The target is YdfH, a putative helix-turn-helix transcriptional regulator from Actinomycetes; the sequence used here may represent only one domain.

Target sequence: MRIPAHAVCTAIRDDIVSGFFGPGGRLTEEVLARRYGVSRVPVREALRTLESEGFVTTRRHAGACVAEPTAQEAADLLELRMLLEPLAASRAARRRTEAHLKVLRGLVRLGRERARKAQGEDLRALGGWFHETLAQASGSPGLIALLTQTRHKIAWMYVVEAPARPVDSWAEHAAIVDAVARGDAERAAALTAQHAERAAAAHRPRVRTSQPAVHTASGRH

The site spans helices and adjoining loops, where acidic and basic side chains lie among aromatic ones. The binder is a nanobody of 123 residues, and each chain is numbered sequentially, without an antibody numbering scheme.

Starting nanobody: DVQLVESGGGLVQAGGSLRLSCAASGFTLSDDKSYWGRQAPGKGREWVSGIRQSDGDTYYASSVKGRFTISRDNAKNTLYLQMNNLKPEDTALYYCATARKFPLAPGYYLRYWGQGTQVTVSS

Folding the sequences together gives this model.
């Protein structure tokens, strides 16, 4: 694989998040440089960035490895999302533009139509786009950045089972948009909190604890 | 409709070999990333090996490198794990998984996994 040096951090992150590089997997500069067709300098810089982002850890005797999130770290991120999403909806009720509402309403209309047709694969993409748009409508760059990062880490740390009742989920999205449209910050927050709690219940925690296997040299706690 | 079904597990003596299969239905393996994981009794899930579908590149956990080989057959829409020189510590429920990229949300993957197939290595 050959890529520009400036893209190497994103490429390594994608390979971690997708599971090509799994938790505890060793990540050496020489191997990565060869695999991506770049020099070692951009790889070292990428590994430092990924460590600061929590995707890579450095062990005293094993060097850089893919991080192994604990069950507690994963649960903490779900709790953080459940606090941030209602805040974003509250802010959106106060700060959204007509352009934001047009996109949100369009996503709800399309999501409800696809839910009735049981087109589940498209629904998850639409759900992601809905929540991204809602965060954008909050008008808070710091909150937007935190939500985006939190959502990416949750997607890495959890297996999300197919929703049992997608029609109900999109009805919840519709109610949130109605509250945002009316400028009802308190109701937008409350509805979003209920939705986030139900969404968290659909996230099956991985039974991935940071426990080293008894016989692996690459494991960590 | 997406389904991953593992097969090929069983009881084997230490030093022996097994080949696991993972048949995919409801989607095509060719555009995504796939991996094998395992879960020993009372332990967390452990990543074993991954394959990047775009270029066929592979990566392995250090505990299995040199002994296990991940591969695929696109015509059969099937992922394989060839396991050689098996050790008692390889005893686990082995499962395959795939990660499908969200088209409109970069960095997000929708994950599917199978129920697993048991591998038991006797000393």
């Amino acid at each position: 694989m050959r890529i520009p040096a400036h893209a190497v951090c994103t490429a390594i992150r994608d390979d971690i998040v997708s599971g090509f590089f799994g938790p505890g997997g060793r990540l050496t500069e020489e191997v990565l440089a060869r695999r991506y067709g770049v020099s070692r300098v951009p790889v070292r810089e990428a590994l430092r960035t990924l460590e600061s982002e929590g995707f890579v850890t450095t062990r005293r005797h094993a060097g850089a490895c893919v991080a192994e999130p604990t069950a507690q770290e994963a649960a903490d991120l779900l709790e953080l999302r459940m606090l941030l999403e209602p805040l974003a909806a509250s802010r959106a009720a106060r700060r959204r533009t007509e352009a934001h509402l047009k996109v949100l309403r369009g996503l709800v209309r399309l999501g409800r139509e696809r839910a009735r047709k049981a087109q589940g694969e498209d629904l998850r993409a639409l759900g992601g786009w809905f929540h991204e748009t809602l965060a954008q409508a909050s008008g808070s760059p710091g909150l937007i950045a935190l939500l985006t990062q939190t959502r990416h880490k949750i997607a890495w740390m959890y297996v999300v089972e197919a929703p049992a009742r997608p029609v109900d989920s999109w009805a919840e999205h519709a109610a949130i948009v109605d509250a945002v449209a009316r400028g009802d910050a308190e109701r937008a927050a409350a509805l979003t909190a209920q939705h986030a709690e139900r969404a968290a219940a659909a996230h099956r925690p991985r039974v991935r604890t940071s426990q080293p296997a008894v016989h692996t040299a690459s494991g960590r706690h | 409709d997406v389904q991953l079904v593992e097969s090929g597990g069983g009881l084997v003596q230490a030093g022996g070999s097994l080949r696991l299969s993972c048949a995919a239905s409801g989607f095509t393996l060719s555009d995504d990333k796939s991996y094998w994981g395992r879960q020993a009794p009372g332990k967390g899930r452990e990543w074993v090996s991954g394959i990047r579908q775009s270029d066929g590149d592979t990566y392995y956990a250090s505990s299995v490198k040199g002994r296990f080989t991940i591969s695929r057959d696109n015509a059969k829409n099937t992922l394989y794990l060839q396991m050689n020189n098996l050790k008692p510590e390889d005893t686990a429920l082995y499962y395959c998984a795939t990660a499908r990229k969200f088209p409109l949300a970069p960095g997000y993957y929708l994950r599917y996994w199978g129920q697993g197939t048991q591998v038991t290595v006797s000393s």

All structures and binding effects described here come from computation rather than experiment.

At the outset, the binder's CDR2 and framework W47 cover the target loop around F20, with binder R52 and D57 forming salt bridges to target D15 and R35, respectively. CDR1 meets target D15, S18 and G19, while CDR3 reaches from target V17 to the helices bearing E121 and R151. Each mutant is built on and compared with the working design, the best-ranked sequence so far.

The first mutant combines R52K in CDR2 with R100Y in CDR3 and ranks far worse. In the working design, R52 pairs with target D15 and lies against F20, and R100 pairs with target E121. Lysine keeps the charge but lacks arginine's flat guanidinium group, and tyrosine gives up the charge altogether. The mutant cannot be placed reliably on the target, and either substitution could be responsible.

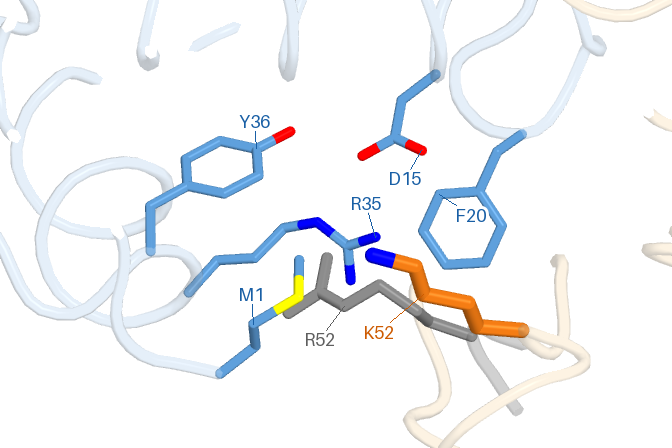
R52K is shown near target D15 and F20, with the old side chain in gray, the new one in orange and target residues in blue. The close-ups each come from a single predicted structure, whose polar contacts are dashed; only those that persist from model to model count as bonds in the text.

D55F in CDR2, together with G107Y in CDR3, comes out behind in the prediction. D55 only grazes target M1, and the phenylalanine finds no lasting partner. G107 skims target D14 and V17, whereas the tyrosine rests on H152. The binder also shifts and loses the salt bridge from its D57 to target R35, which may outweigh the added packing.

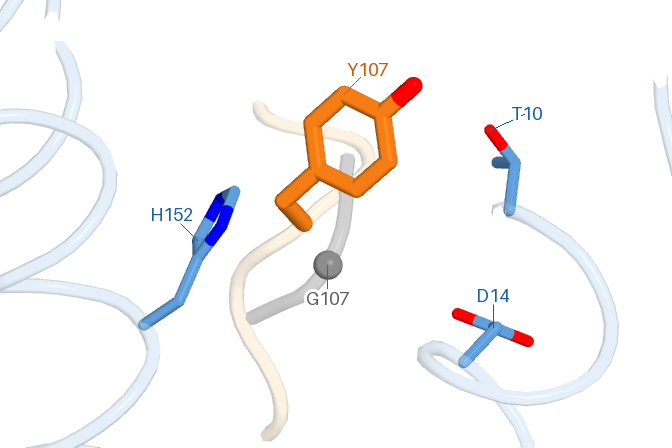
Binder substitution G107Y is shown with target T10, D14 and H152.

Pairing R52I with T58S, both in CDR2, ranks far worse. Isoleucine cannot reproduce the arginine's salt bridge to target D15. T58 hydrogen-bonds to target R35 through its backbone, which serine could in principle also do. Position 52 is therefore the likelier cause, although the mutant yields no dependable model of the complex to inspect.

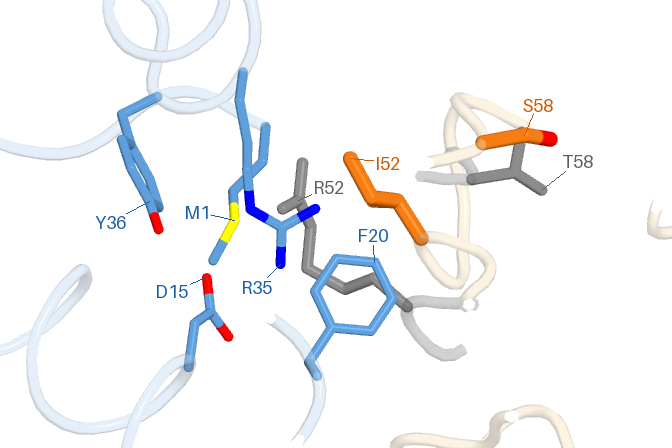
R52I and T58S appear beside target D15, F20, R35 and Y36.

With Y108F and R111N in CDR3, the nanobody ranks better. Without its hydroxyl, the ring at 108 still lies on target R151 and now also meets G128. R111 had hydrogen-bonded to the backbone of target V17 and A155, while the shorter asparagine merely brushes V159. The binder's position changes, and the new ring packing may compensate for the lost bonds, but neither substitution can be credited alone. Both enter the working design.

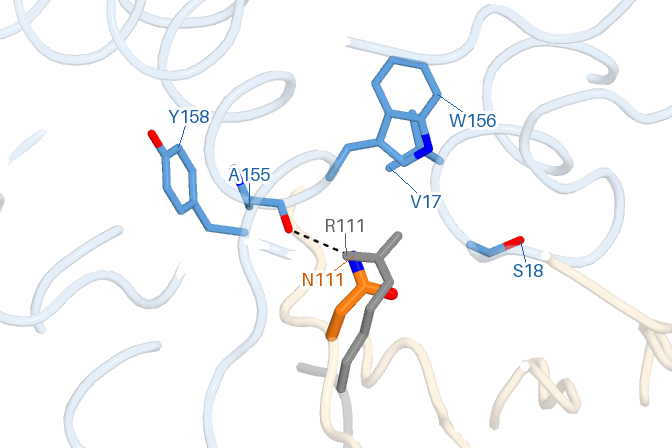
R111N is shown among target V17, S18, A155, W156 and Y158.

The adjacent CDR3 substitutions F108R and Y109W fall far behind. Beforehand, F108 rests on target G128 and R151, and Y109 hydrogen-bonds to target D14 while contacting V17 and S18. No trustworthy bound arrangement emerges for the mutant. An arginine might be repelled by target R151, and the bulkier tryptophan lacks the tyrosine hydroxyl, so either could do harm.

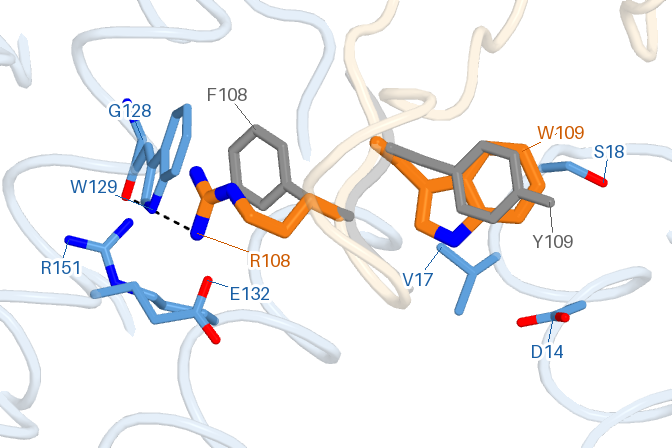
F108R and Y109W are drawn with target residues including D14, V17, S18, G128 and R151.

K33N in CDR1, made with the reversion F108Y, comes out ahead. K33 had formed salt bridges with target D14 and D15 and touched S18; asparagine gives up those bridges but keeps the S18 contact and adds a hydrogen bond to it. As the binder resettles, Y108 extends its packing from target G128 and R151 to H152 and A155. Since the swap at 108 has accompanied a gain in each direction, either ring seems acceptable. Both substitutions are carried forward.

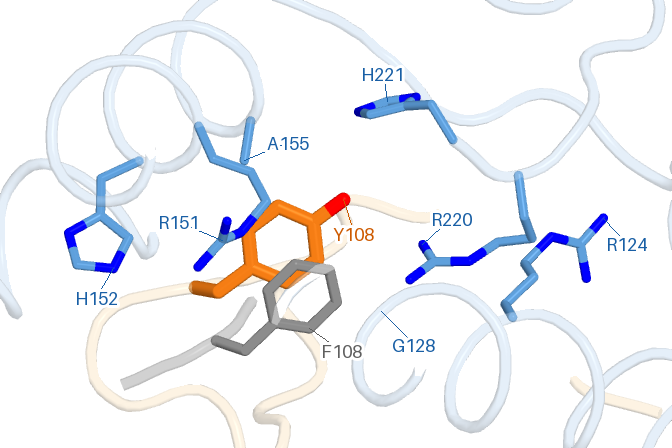
F108Y is shown against target G128, R151, H152 and A155.

N33S alone ranks about level with the working design. Serine scarcely reaches target S18, with which asparagine both packs and hydrogen-bonds. That bond therefore appears to contribute little, and it is unlikely to explain the preceding gain. N33 is retained.

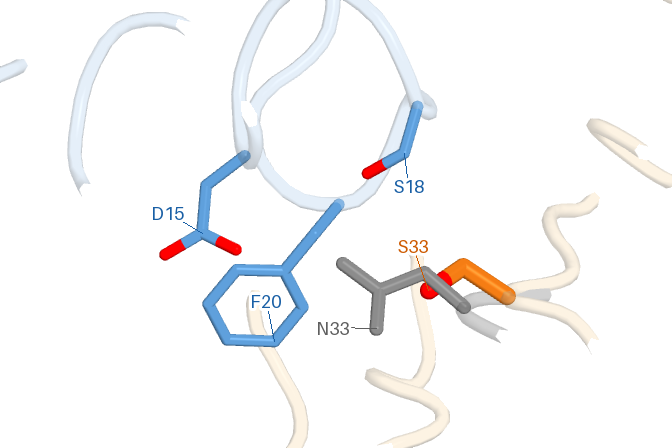
N33S appears with target D15, S18 and F20.

The single substitution R52E ranks far worse. The arginine lies against target M1 and F20 and pairs with D15, so glutamate would bring a negative charge up to an acidic partner. Repulsion on top of a lost salt bridge is a reasonable inference, though the mutant's placement is too uncertain to show it.

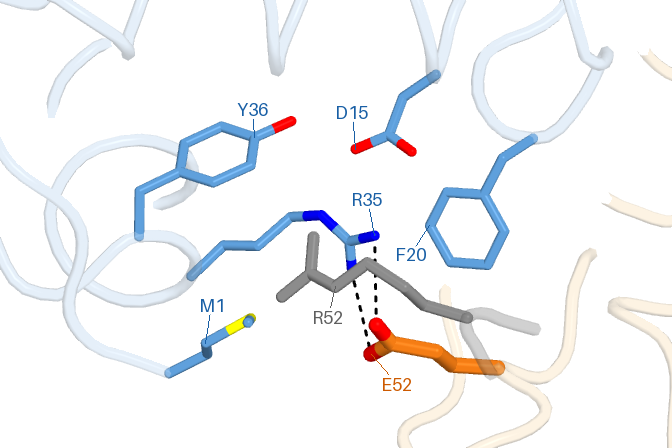
R52E is shown beside target M1, D15 and F20.

A mutant carrying G50Y in CDR2 and G107Q in CDR3 comes out far behind in the prediction. Both glycines make only glancing contact, G50 with target G19 and F20, and G107 with target D14, V17 and H152. Glycine may leave room for a close approach or allow a backbone shape that larger residues resist. With no credible complex for the mutant, the contacts cannot settle the cause.

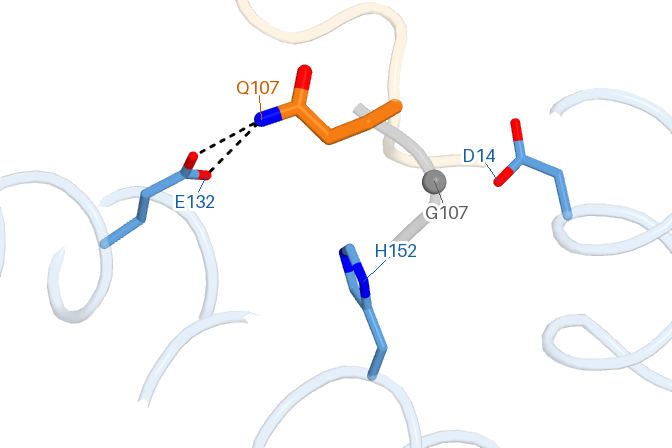
G107Q is drawn near target D14, E132 and H152.

N111K in CDR3 ranks better. The asparagine's link to the target is a hydrogen bond between its main chain and that of V160. Lysine instead bonds to the backbone of target V17 and A155, as the original arginine did, and its long, amine-tipped side chain plausibly suits these backbone carbonyls. Elsewhere, binder R52 gains a hydrogen bond to target Y36 and binder K101 gains packing and a salt bridge with target D14, while binder Y108 and Y109 lose contact with target A155 and S18, respectively. The benefit may thus be spread across the interface. K111 joins the working design.

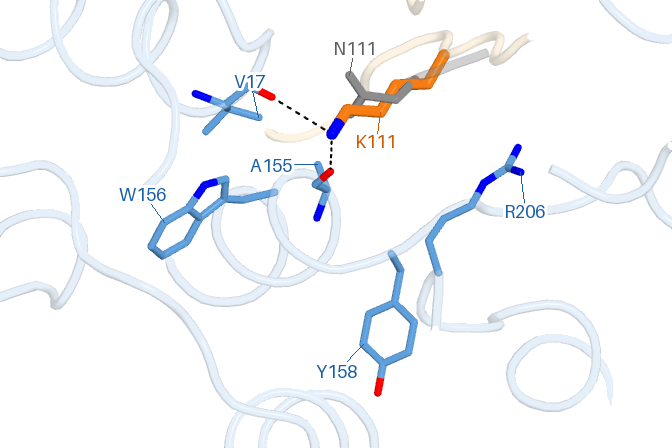
N111K is shown with target V17, A155, W156, Y158 and R206.

Together, P106Q and L110D in CDR3 rank worse. Proline's contact with target E132 gives way to a backbone hydrogen bond from glutamine to target H152. Leucine had rested on target E121 and R124; aspartate keeps only R124, adding a salt bridge to it. The binder moves and picks up packing elsewhere, but its R52 loses the bond to target Y36, and its K101 and A105 no longer pack against target D14 and G128. The new polar contacts may not repay the loss of proline's rigidity and leucine's nonpolar surface.

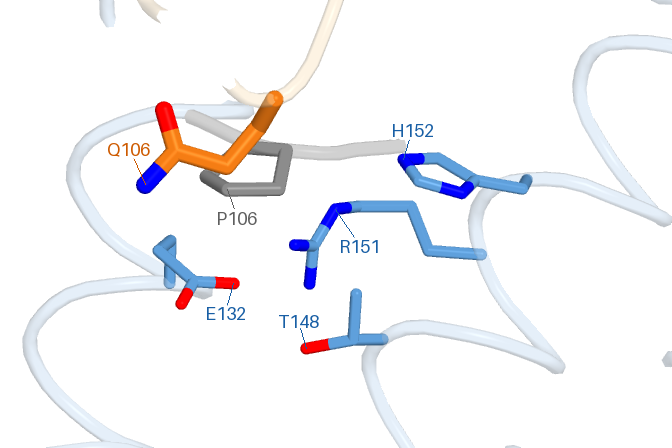
P106Q appears alongside target E132, T148, R151 and H152.

G107A leaves the ranking essentially unchanged. Where glycine only skirts the target helix from T148 to A155, alanine settles against R151 and H152, while binder framework residue W113 loses its contact with target R206. A methyl group seems to fit without net benefit, and the working design keeps glycine.

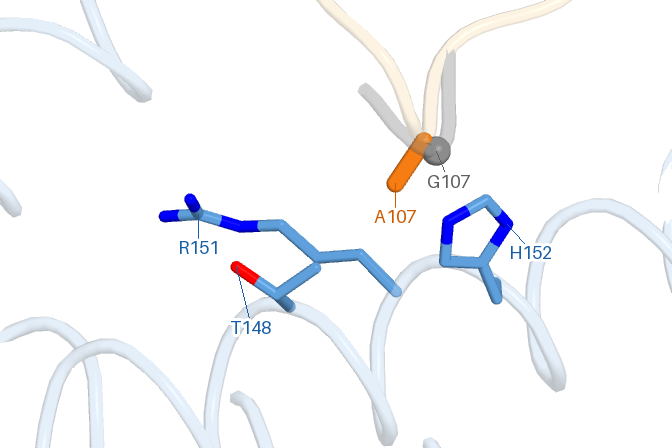
G107A is shown next to target T148, R151 and H152.

A105G, in the same loop, comes out behind. Alanine sits on target G128, whose lack of a side chain lets a methyl group approach the helix closely, and the substituted glycine holds no steady contact. The binder shifts, and its R52 loses the hydrogen bond to target Y36. Lost packing and a more flexible loop could both contribute.

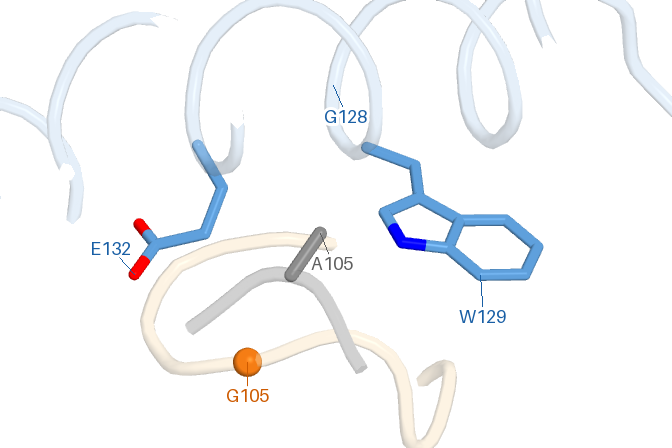
A105G is drawn with target G128, W129 and E132.

R52I on its own ranks far worse. The arginine contacts target M1 and F20, pairs with D15 and hydrogen-bonds to Y36; with isoleucine, no convincing binding geometry is found. A short, branched hydrocarbon presumably lacks both the reach and the polarity needed here, which suggests that R52I could also account for the earlier result with T58S.

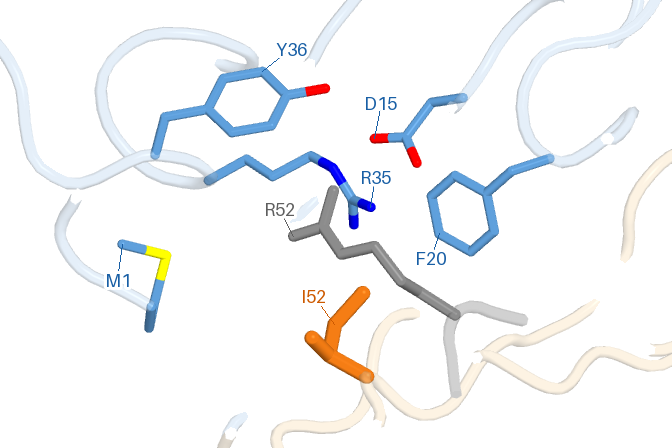
R52I is shown among target M1, D15, F20, R35 and Y36.

The best design overall is the working design reached with N111K. It differs from the start by K33N and R111K, position 108 having returned to tyrosine. It ranks far better than the start, and its interface is predicted with confidence.

Final nanobody: DVQLVESGGGLVQAGGSLRLSCAASGFTLSDDNSYWGRQAPGKGREWVSGIRQSDGDTYYASSVKGRFTISRDNAKNTLYLQMNNLKPEDTALYYCATARKFPLAPGYYLKYWGQGTQVTVSS

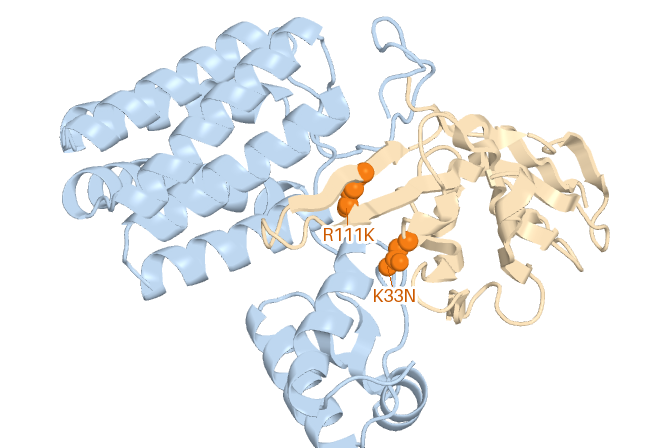
The final complex is shown with the target in pale blue, the binder in pale orange and the side chains that differ from the start as orange spheres.

Against this site, the predictions most clearly favor arginine at binder position 52, where it meets the charge of target D15 and the rings of F20 and Y36. Every mutant that replaces it falls far behind, although lysine is tested only alongside another substitution. Nearby, binder W47 and Y59 cover the target's F20 loop and binder D57 pairs with target R35, roles that rest on the modelled contacts alone.

In CDR3, the predictions favor lysine over asparagine at 111, reaching the target backbone, and alanine over glycine at 105, against target G128. Paired substitutions suggest, less firmly, keeping R100, P106, Y109, L110 and an aromatic ring at 108. Glycine or alanine serves at 107, and a small neutral polar residue, asparagine or serine, serves at 33 in CDR1. The changes to avoid are an acidic or aliphatic residue at 52 and, on the evidence of double mutants, large side chains in place of the glycines at 50 and 107.